The target is an AbrB/MazE/SpoVT family DNA-binding domain-containing protein from a Chloroflexota bacterium.

Target sequence: MEQPDPDFEPHVMSALEPGERIRLRARATDAVLAVTDRRLVVAAPDRVALAMPIEAIRRIQFDIERNRPATLVIVPERASFEAQVLSIPPEHYQAAAEAMVAIGHELAPIDPAEDRSSNR

Starting nanobody, numbered sequentially along the chain: EVQLVESGGGLVEAGGSLRLSCVASGLTDSIKVMAWFRQVPGQEREFVSHIVWRGDYTYYADSVKGRFTISRDNAKNAMYLQMNELKPDDTAVYYCAAFKSSVSASPDHERYDFWGQGTQVTVSS

Predicted structure:
Amino acid sequence: MEQPDPDFEPHVMSALEPGERIRLRARATDAVLAVTDRRLVVAAPDRVALAMPIEAIRRIQFDIERNRPATLVIVPERASFEAQVLSIPPEHYQAAAEAMVAIGHELAPIDPAEDRSSNR
Amino acid sequence: EVQLVESGGGLVEAGGSLRLSCVASGLTDSIKVMAWFRQVPGQEREFVSHIVWRGDYTYYADSVKGRFTISRDNAKNAMYLQMNELKPDDTAVYYCAAFKSSVSASPDHERYDFWGQGTQVTVSS
């Protein structure tokens, strides 16, 4: 489990509702991903980039490539939320994978007839 | 340090098609998102479409959805915009843009770090 980061922790905490608890953190190069008992929060150093119900996630992709930073892409179900594109350094791969597993247990199945586009 | 160069603009009749290209060079390994914007003189740049560079996500402005298709070829460091069913309202200078430092794929032009010089698209009625 990732330790709180003082650069991001105030924004993570400010995004939470009363009684909402953080289950997991995954550190990206320029943000923290927090999975709570209700929501997904992405906090950058200067703002909350995303705070949405886990059920509102359309799709998550985590691409580990040779000789490149890993990329975590979070695609929201609704256009009112912006997709997130996070760079995950190798020392944080395990935390990112754990967050993906936790989120995956909450996600609805992806419709096989859909294109790779998520602009619905 | 990324350079972006657009090509493929021109004059086309309404209902016609045009394909724009954008080639990226320089320190391209850290590009996260590339986008197309367009601008009519005297107006702010308008978002057209963006694509995640290493992932499977595209997004379109409502005004072009169903008519325009964004795509990429990472081996050539190139992004494309296929524009079909063109209308006079599509007349603008089209810009290629990229970002590497933001975490959100945003239609907000202020989020983009690098910009091309633009290519003119003119749709006659």

All structures and binding effects here are computed, not measured.

## Trial 1: Y57W and P107I

The binder's Y57, in CDR2, rests against target V75 and A83, while its P107, in CDR3, grazes target E82. Do Y57W and P107I leave predicted binding better or worse than at the start?

Far worse, so the starting sequence remains the working design. The variant cannot be placed reliably on the target. Tryptophan may be too bulky, or the loop may miss proline's rigidity, but the two effects cannot be separated.

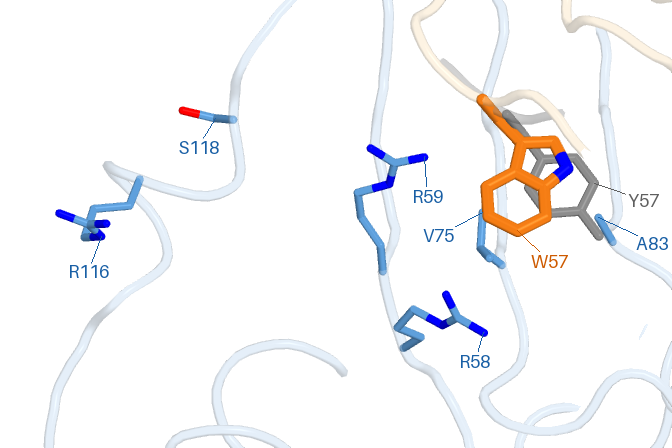
Y57W near target V75 and A83, with the old side chain gray, the new one orange and target residues blue. In every panel, a dashed line is a polar contact in that particular model; the discussion ignores those that don't recur across predictions.

## Trial 2: Y57E

Y57E replaces the binder's ring against target V75 and A83 with an acid. Can this swap be made without losing binding?

No, predicted binding drops sharply. No dependable complex emerges, plausibly because a charged carboxylate is a poor partner for two nonpolar side chains.

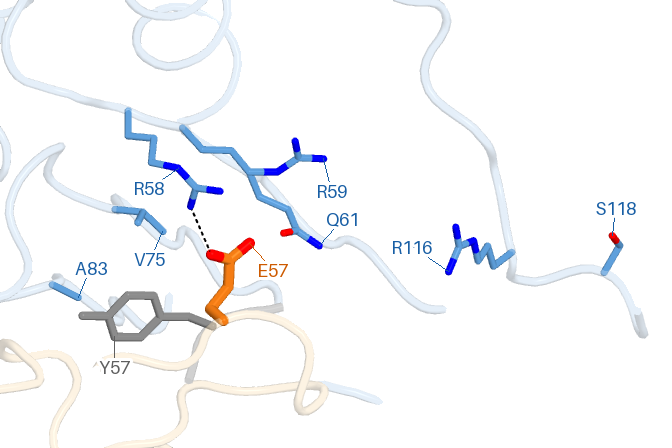
Y57E beside target R59, V75 and A83.

## Trial 3: D108R

The binder's D108, in CDR3, has no lasting contact with the target. Is there any binding penalty from reversing its charge with D108R?

Yes, a penalty is predicted. The arginine only brushes target E82. Binder R54 gains a backbone hydrogen bond to target T71 and binder Y57 meets target V73, but binder A105 loses its packing against target A83. The swap may shift CDR3 without earning a salt bridge in return.

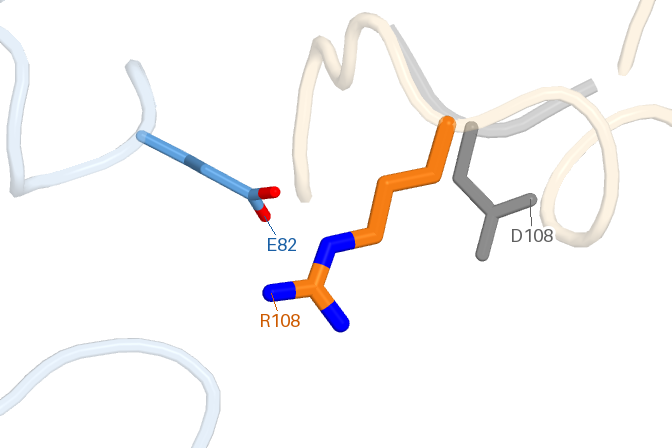
D108R with target E82.

## Trial 4: G55A

The binder's G55, in CDR2, lies just within reach of target Q61, D63 and V73. How does G55A fare against the working design?

It fares worse in the prediction. Alanine makes the same faint contacts, while binder R54 gains packing with target E65 and binder A105 loses it with target A83. These contacts offer no clear explanation, though the turn may need glycine's backbone freedom.

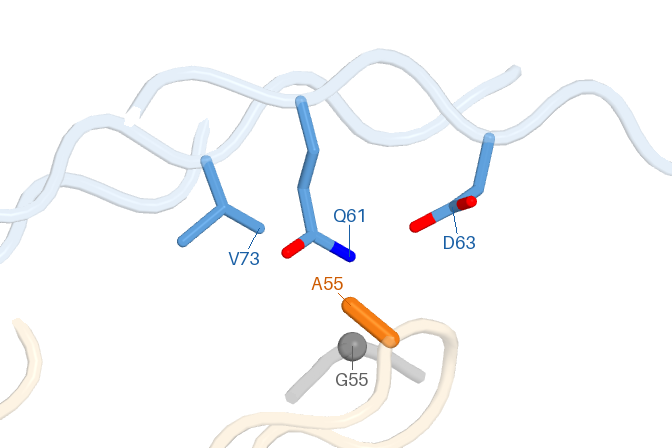
G55A facing target Q61, D63 and V73.

## Trial 5: S104T

The binder's S104, in CDR3, hydrogen-bonds to target R47 and Q84 and lies against E82. Does S104T strengthen the binder's hold?

No, modelled binding gets much weaker, with no trustworthy bound arrangement. Threonine keeps the hydroxyl, so its extra methyl group probably crowds a tight polar site or strains the loop.

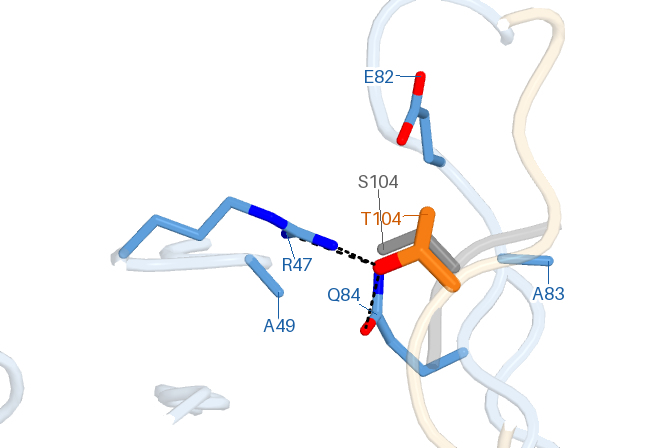
S104T among target R47, E82 and Q84.

## Trial 6: A105W

The binder's A105, in CDR3, touches target A83, and their backbones share a hydrogen bond. What is the expected effect of A105W?

It is expected to diminish binding greatly. The new contacts are too uncertain to read, but the large indole may keep the two backbones from pairing.

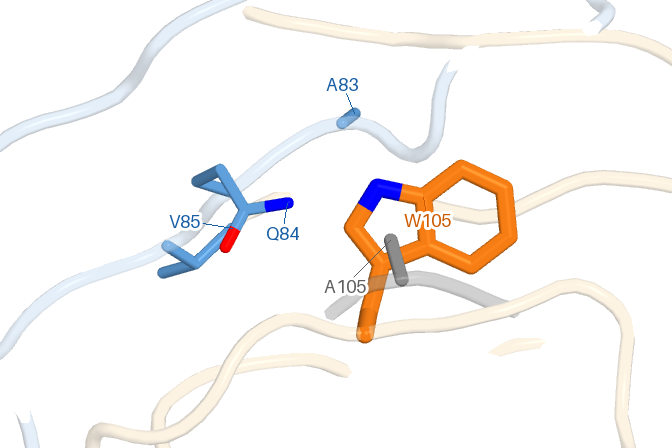
A105W alongside target A83, Q84 and V85.

## Trial 7: R54L and S106A

The binder's R54, in CDR2, presses against target R68 despite their like charges, and its S106, in CDR3, hydrogen-bonds to target E82. Is binding better or worse with R54L and S106A?

Far worse, by prediction, and the variant finds no convincing position. Leucine removes a repulsive charge, but alanine removes the hydroxyl that bonded to target E82. That loss may outweigh the relief, or leucine itself may fit poorly.

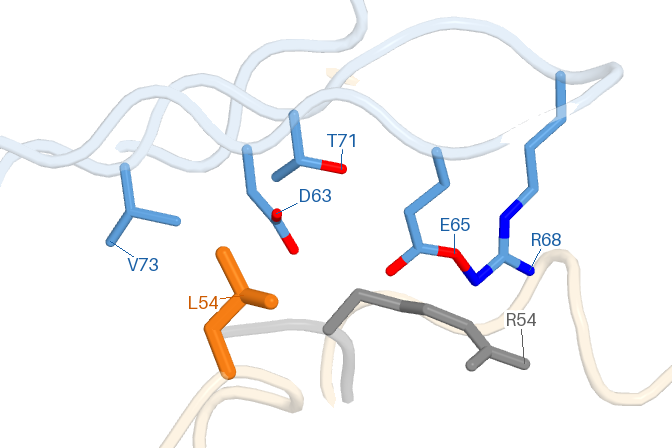
R54L near target E65, R68 and T71.

## Trial 8: D29S

The binder's D29, in CDR1, makes a salt bridge and a backbone hydrogen bond with target R68. Can D29S be ordered without worry about binding?

No, computed binding falls steeply. The variant has no reliable placement, which suggests that neutral serine cannot replace the charge pairing at this edge of the interface.

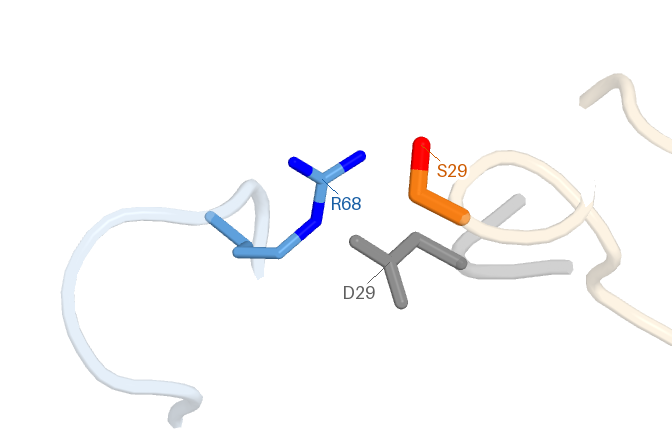
D29S with target R68.

## Trial 9: Y57F

Y57F keeps the binder's ring that meets target V75 and A83 and removes its hydroxyl. Does that carry a binding penalty?

Yes, a large one is predicted, and the complex becomes uncertain. The contacts do not explain this, since the tyrosine shows no steady hydrogen bond. With tryptophan and glutamate also faring badly, the site may want both tyrosine's shape and its polar tip.

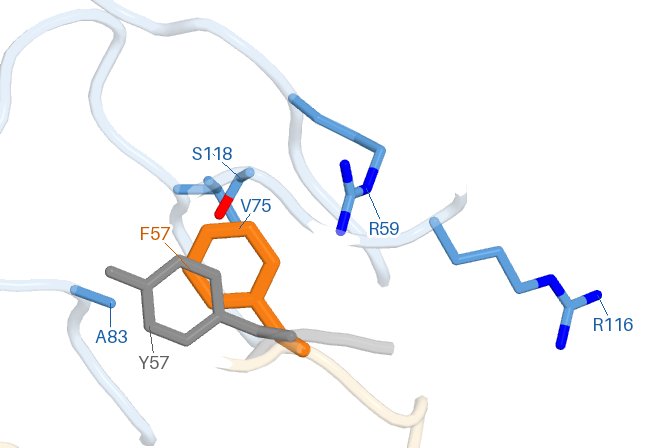
Y57F overlaid on the working design, near target R59, V75 and A83.

## Trial 10: R54Y and A105I

Binder R54 sits against the positive target R68, and binder A105 touches target A83 and pairs with its backbone. How does a variant with R54Y and A105I fare?

It is predicted to fare better, and it becomes the working design. Y54 lies against target E65 and R68. I105 keeps the backbone bond and spreads across target A83, Q84 and V85, although binder V103 loses contact with target D30.

Tyrosine probably relieves repulsion while preserving packing. Isoleucine favors an extended backbone and adds surface with less bulk than tryptophan. Neither swap is tested alone, so the credit belongs to the pair.

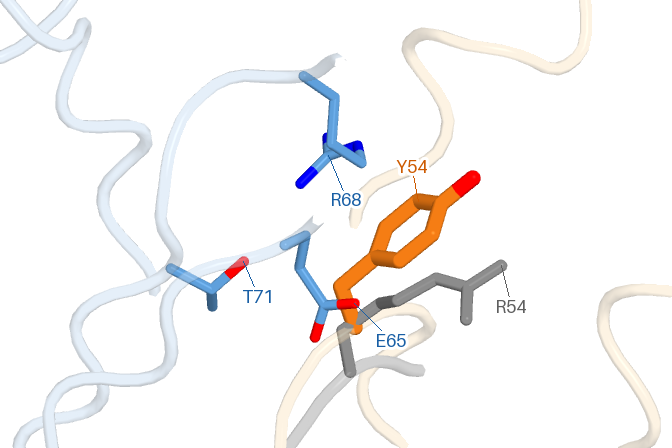
R54Y beside target E65, R68 and T71.

## Trial 11: K32V and S104Y

The binder's K32, in CDR1, forms a salt bridge with target D30 and leans on V85, while its S104 bonds to target R47 and Q84 and touches E82. Do K32V and S104Y tighten the hold?

No, predicted binding is far weaker, with no credible complex. Valine cannot make the salt bridge, and tyrosine likely overfills a site that did not accept threonine. Either could be responsible.

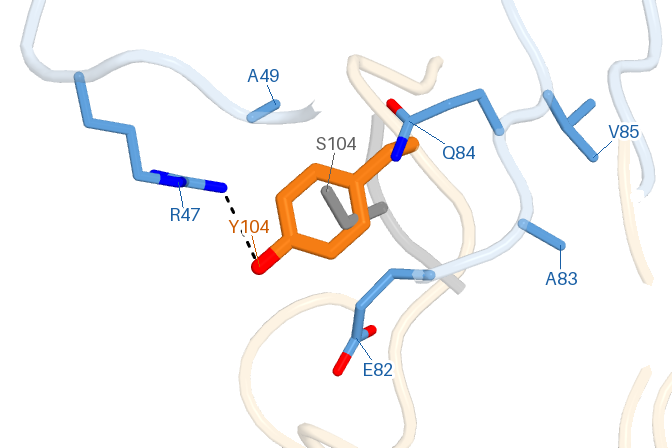
S104Y among target R47, E82 and Q84.

## Trial 12: K32A

K32A trims the binder's lysine that reaches target D30 and V85 to a methyl group. What effect on binding is expected?

A large decrease is expected. Alanine makes no lasting target contact, and binder S102 loses a hydrogen bond to target R47, though binder V103 again touches target D30. The lysine's charge and long stem appear to be an important anchor.

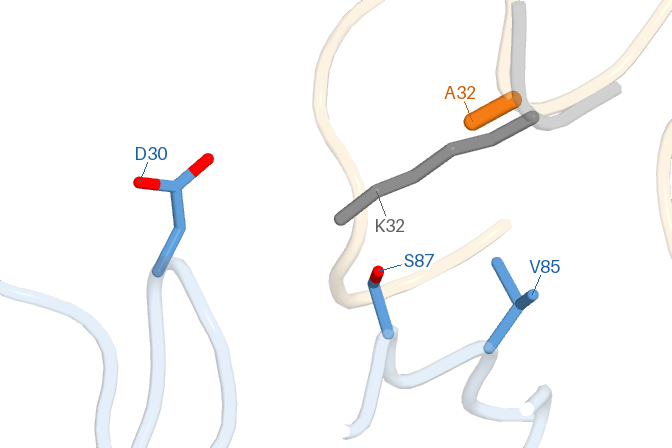
K32A near target D30, V85 and S87.

## Trial 13: S101Y

The binder's S101, in CDR3, has no consistent partner on the target. Does S101Y leave binding better or worse?

Far worse in the computation, with no well-defined complex. No direct contact accounts for this; a large ring may disturb the shape of the loop.

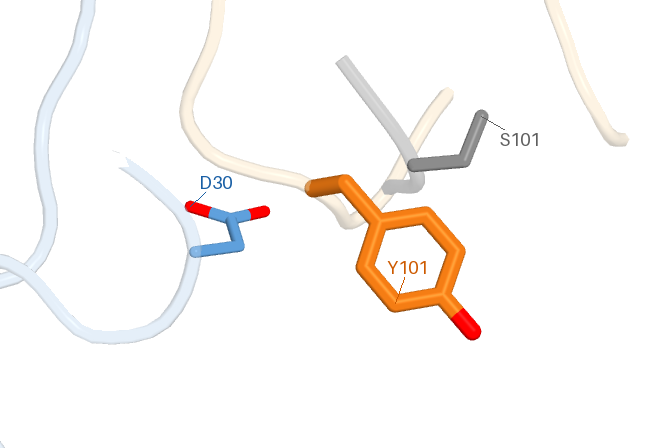
S101Y with target D30.

## Trial 14: P107R

In the working design, binder P107 makes no persistent target contact. Can P107R be introduced without sacrificing binding?

Yes, binding is predicted to improve, and the swap joins the working design. R107 hydrogen-bonds to the backbone of target A79, and binder Y59 settles against that same residue. Target E82 loses its packing with binder S104 and its salt bridge with binder R111. Arginine's reach to the target loop seems to be worth that trade.

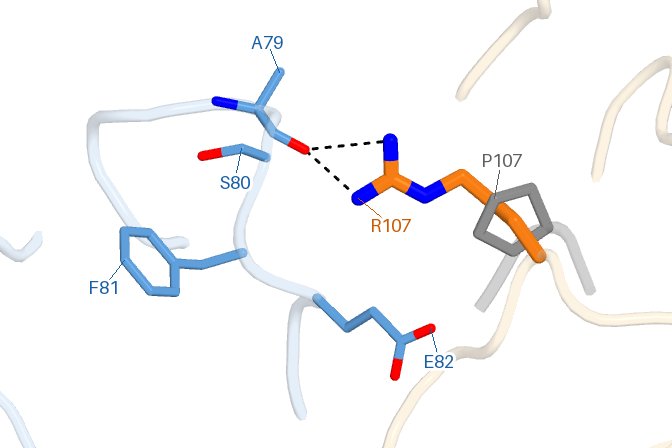
P107R along target A79, S80, F81 and E82.

## Trial 15: K32R and D108R

Binder K32 pairs with target D30 and touches V85, while binder D108 has no regular partner. Is there a penalty from K32R with D108R?

None is predicted, and no bonus either, so the working design stays. R32 keeps the salt bridge and hydrogen-bonds to the backbone of target V85. R108 finds no steady contact, and binder D56 loses its backbone bond to target Q61. Keeping the positive charge at 32 probably preserves the anchor, though a gain there could mask a cost from D108R.

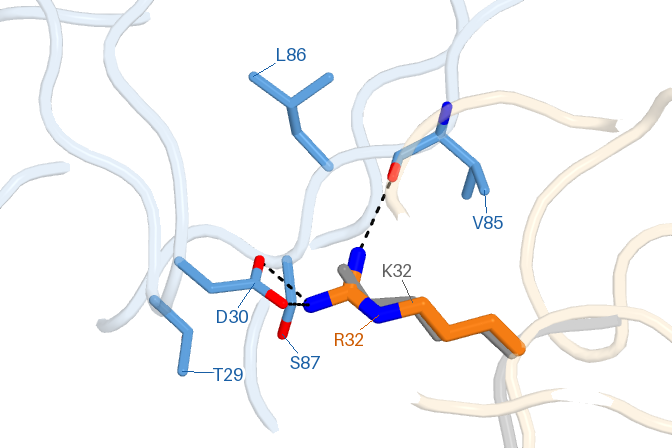
K32R beside target D30 and V85.

## Trial 16: S106E and R107H

Binder S106 hydrogen-bonds to target E82, and binder R107 to the backbone of target A79. How does the binder fare with S106E and R107H?

It fares far worse in the prediction and cannot be positioned with confidence. Glutamate may repel target E82, and histidine may be too short to reach target A79, but neither cause is isolated.

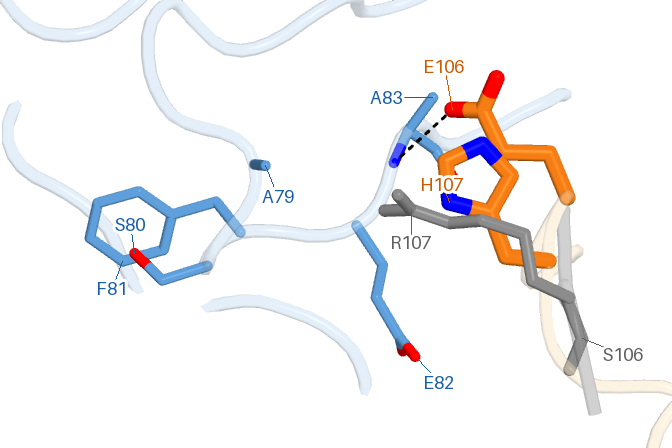
S106E and R107H near target A79, F81 and E82.

## What this target wants

The best design is that of trial 14, carrying R54Y, A105I and P107R. It is predicted to bind far better than the start, with moderate confidence in its modelled interface.

Final sequence: EVQLVESGGGLVEAGGSLRLSCVASGLTDSIKVMAWFRQVPGQEREFVSHIVWYGDYTYYADSVKGRFTISRDNAKNAMYLQMNELKPDDTAVYYCAAFKSSVSISRDHERYDFWGQGTQVTVSS

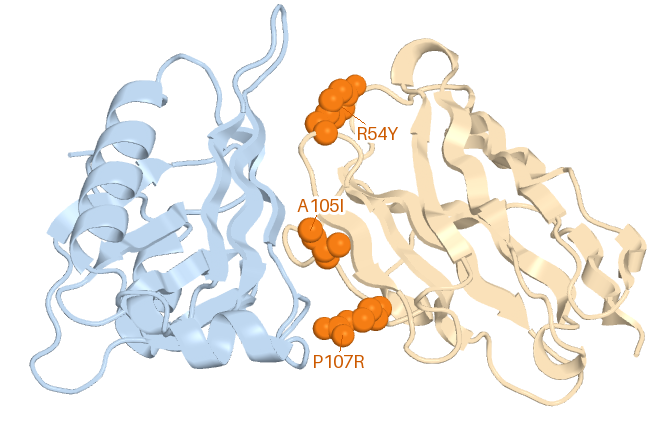
The final complex, with the target pale blue, the binder pale orange and side chains changed from the start as orange spheres.

The predictions favor a CDR3 that runs along target A83 to V85, paired through the backbones of binder V103 and I105. They favor a medium, branched hydrophobic side chain at binder position 105, flanked by small serines at 104 and 106 that bond to target R47, Q84 and E82. At 107 they favor a long donor, arginine, reaching target A79.

Elsewhere on the binder, they favor a positive charge at 32 opposite target D30, tyrosine at 57 over target V73, V75 and A83, and glycine at 55. At least alongside I105, they prefer tyrosine to arginine at 54, next to target R68.

They disfavor extra bulk at binder positions 101 and 104, tryptophan at 105, and D108R on its own. Removing the acid at binder position 29 is also costly in the starting design, although its salt bridge is absent from the final model. Even swaps as mild as S104T and Y57F carry large predicted losses.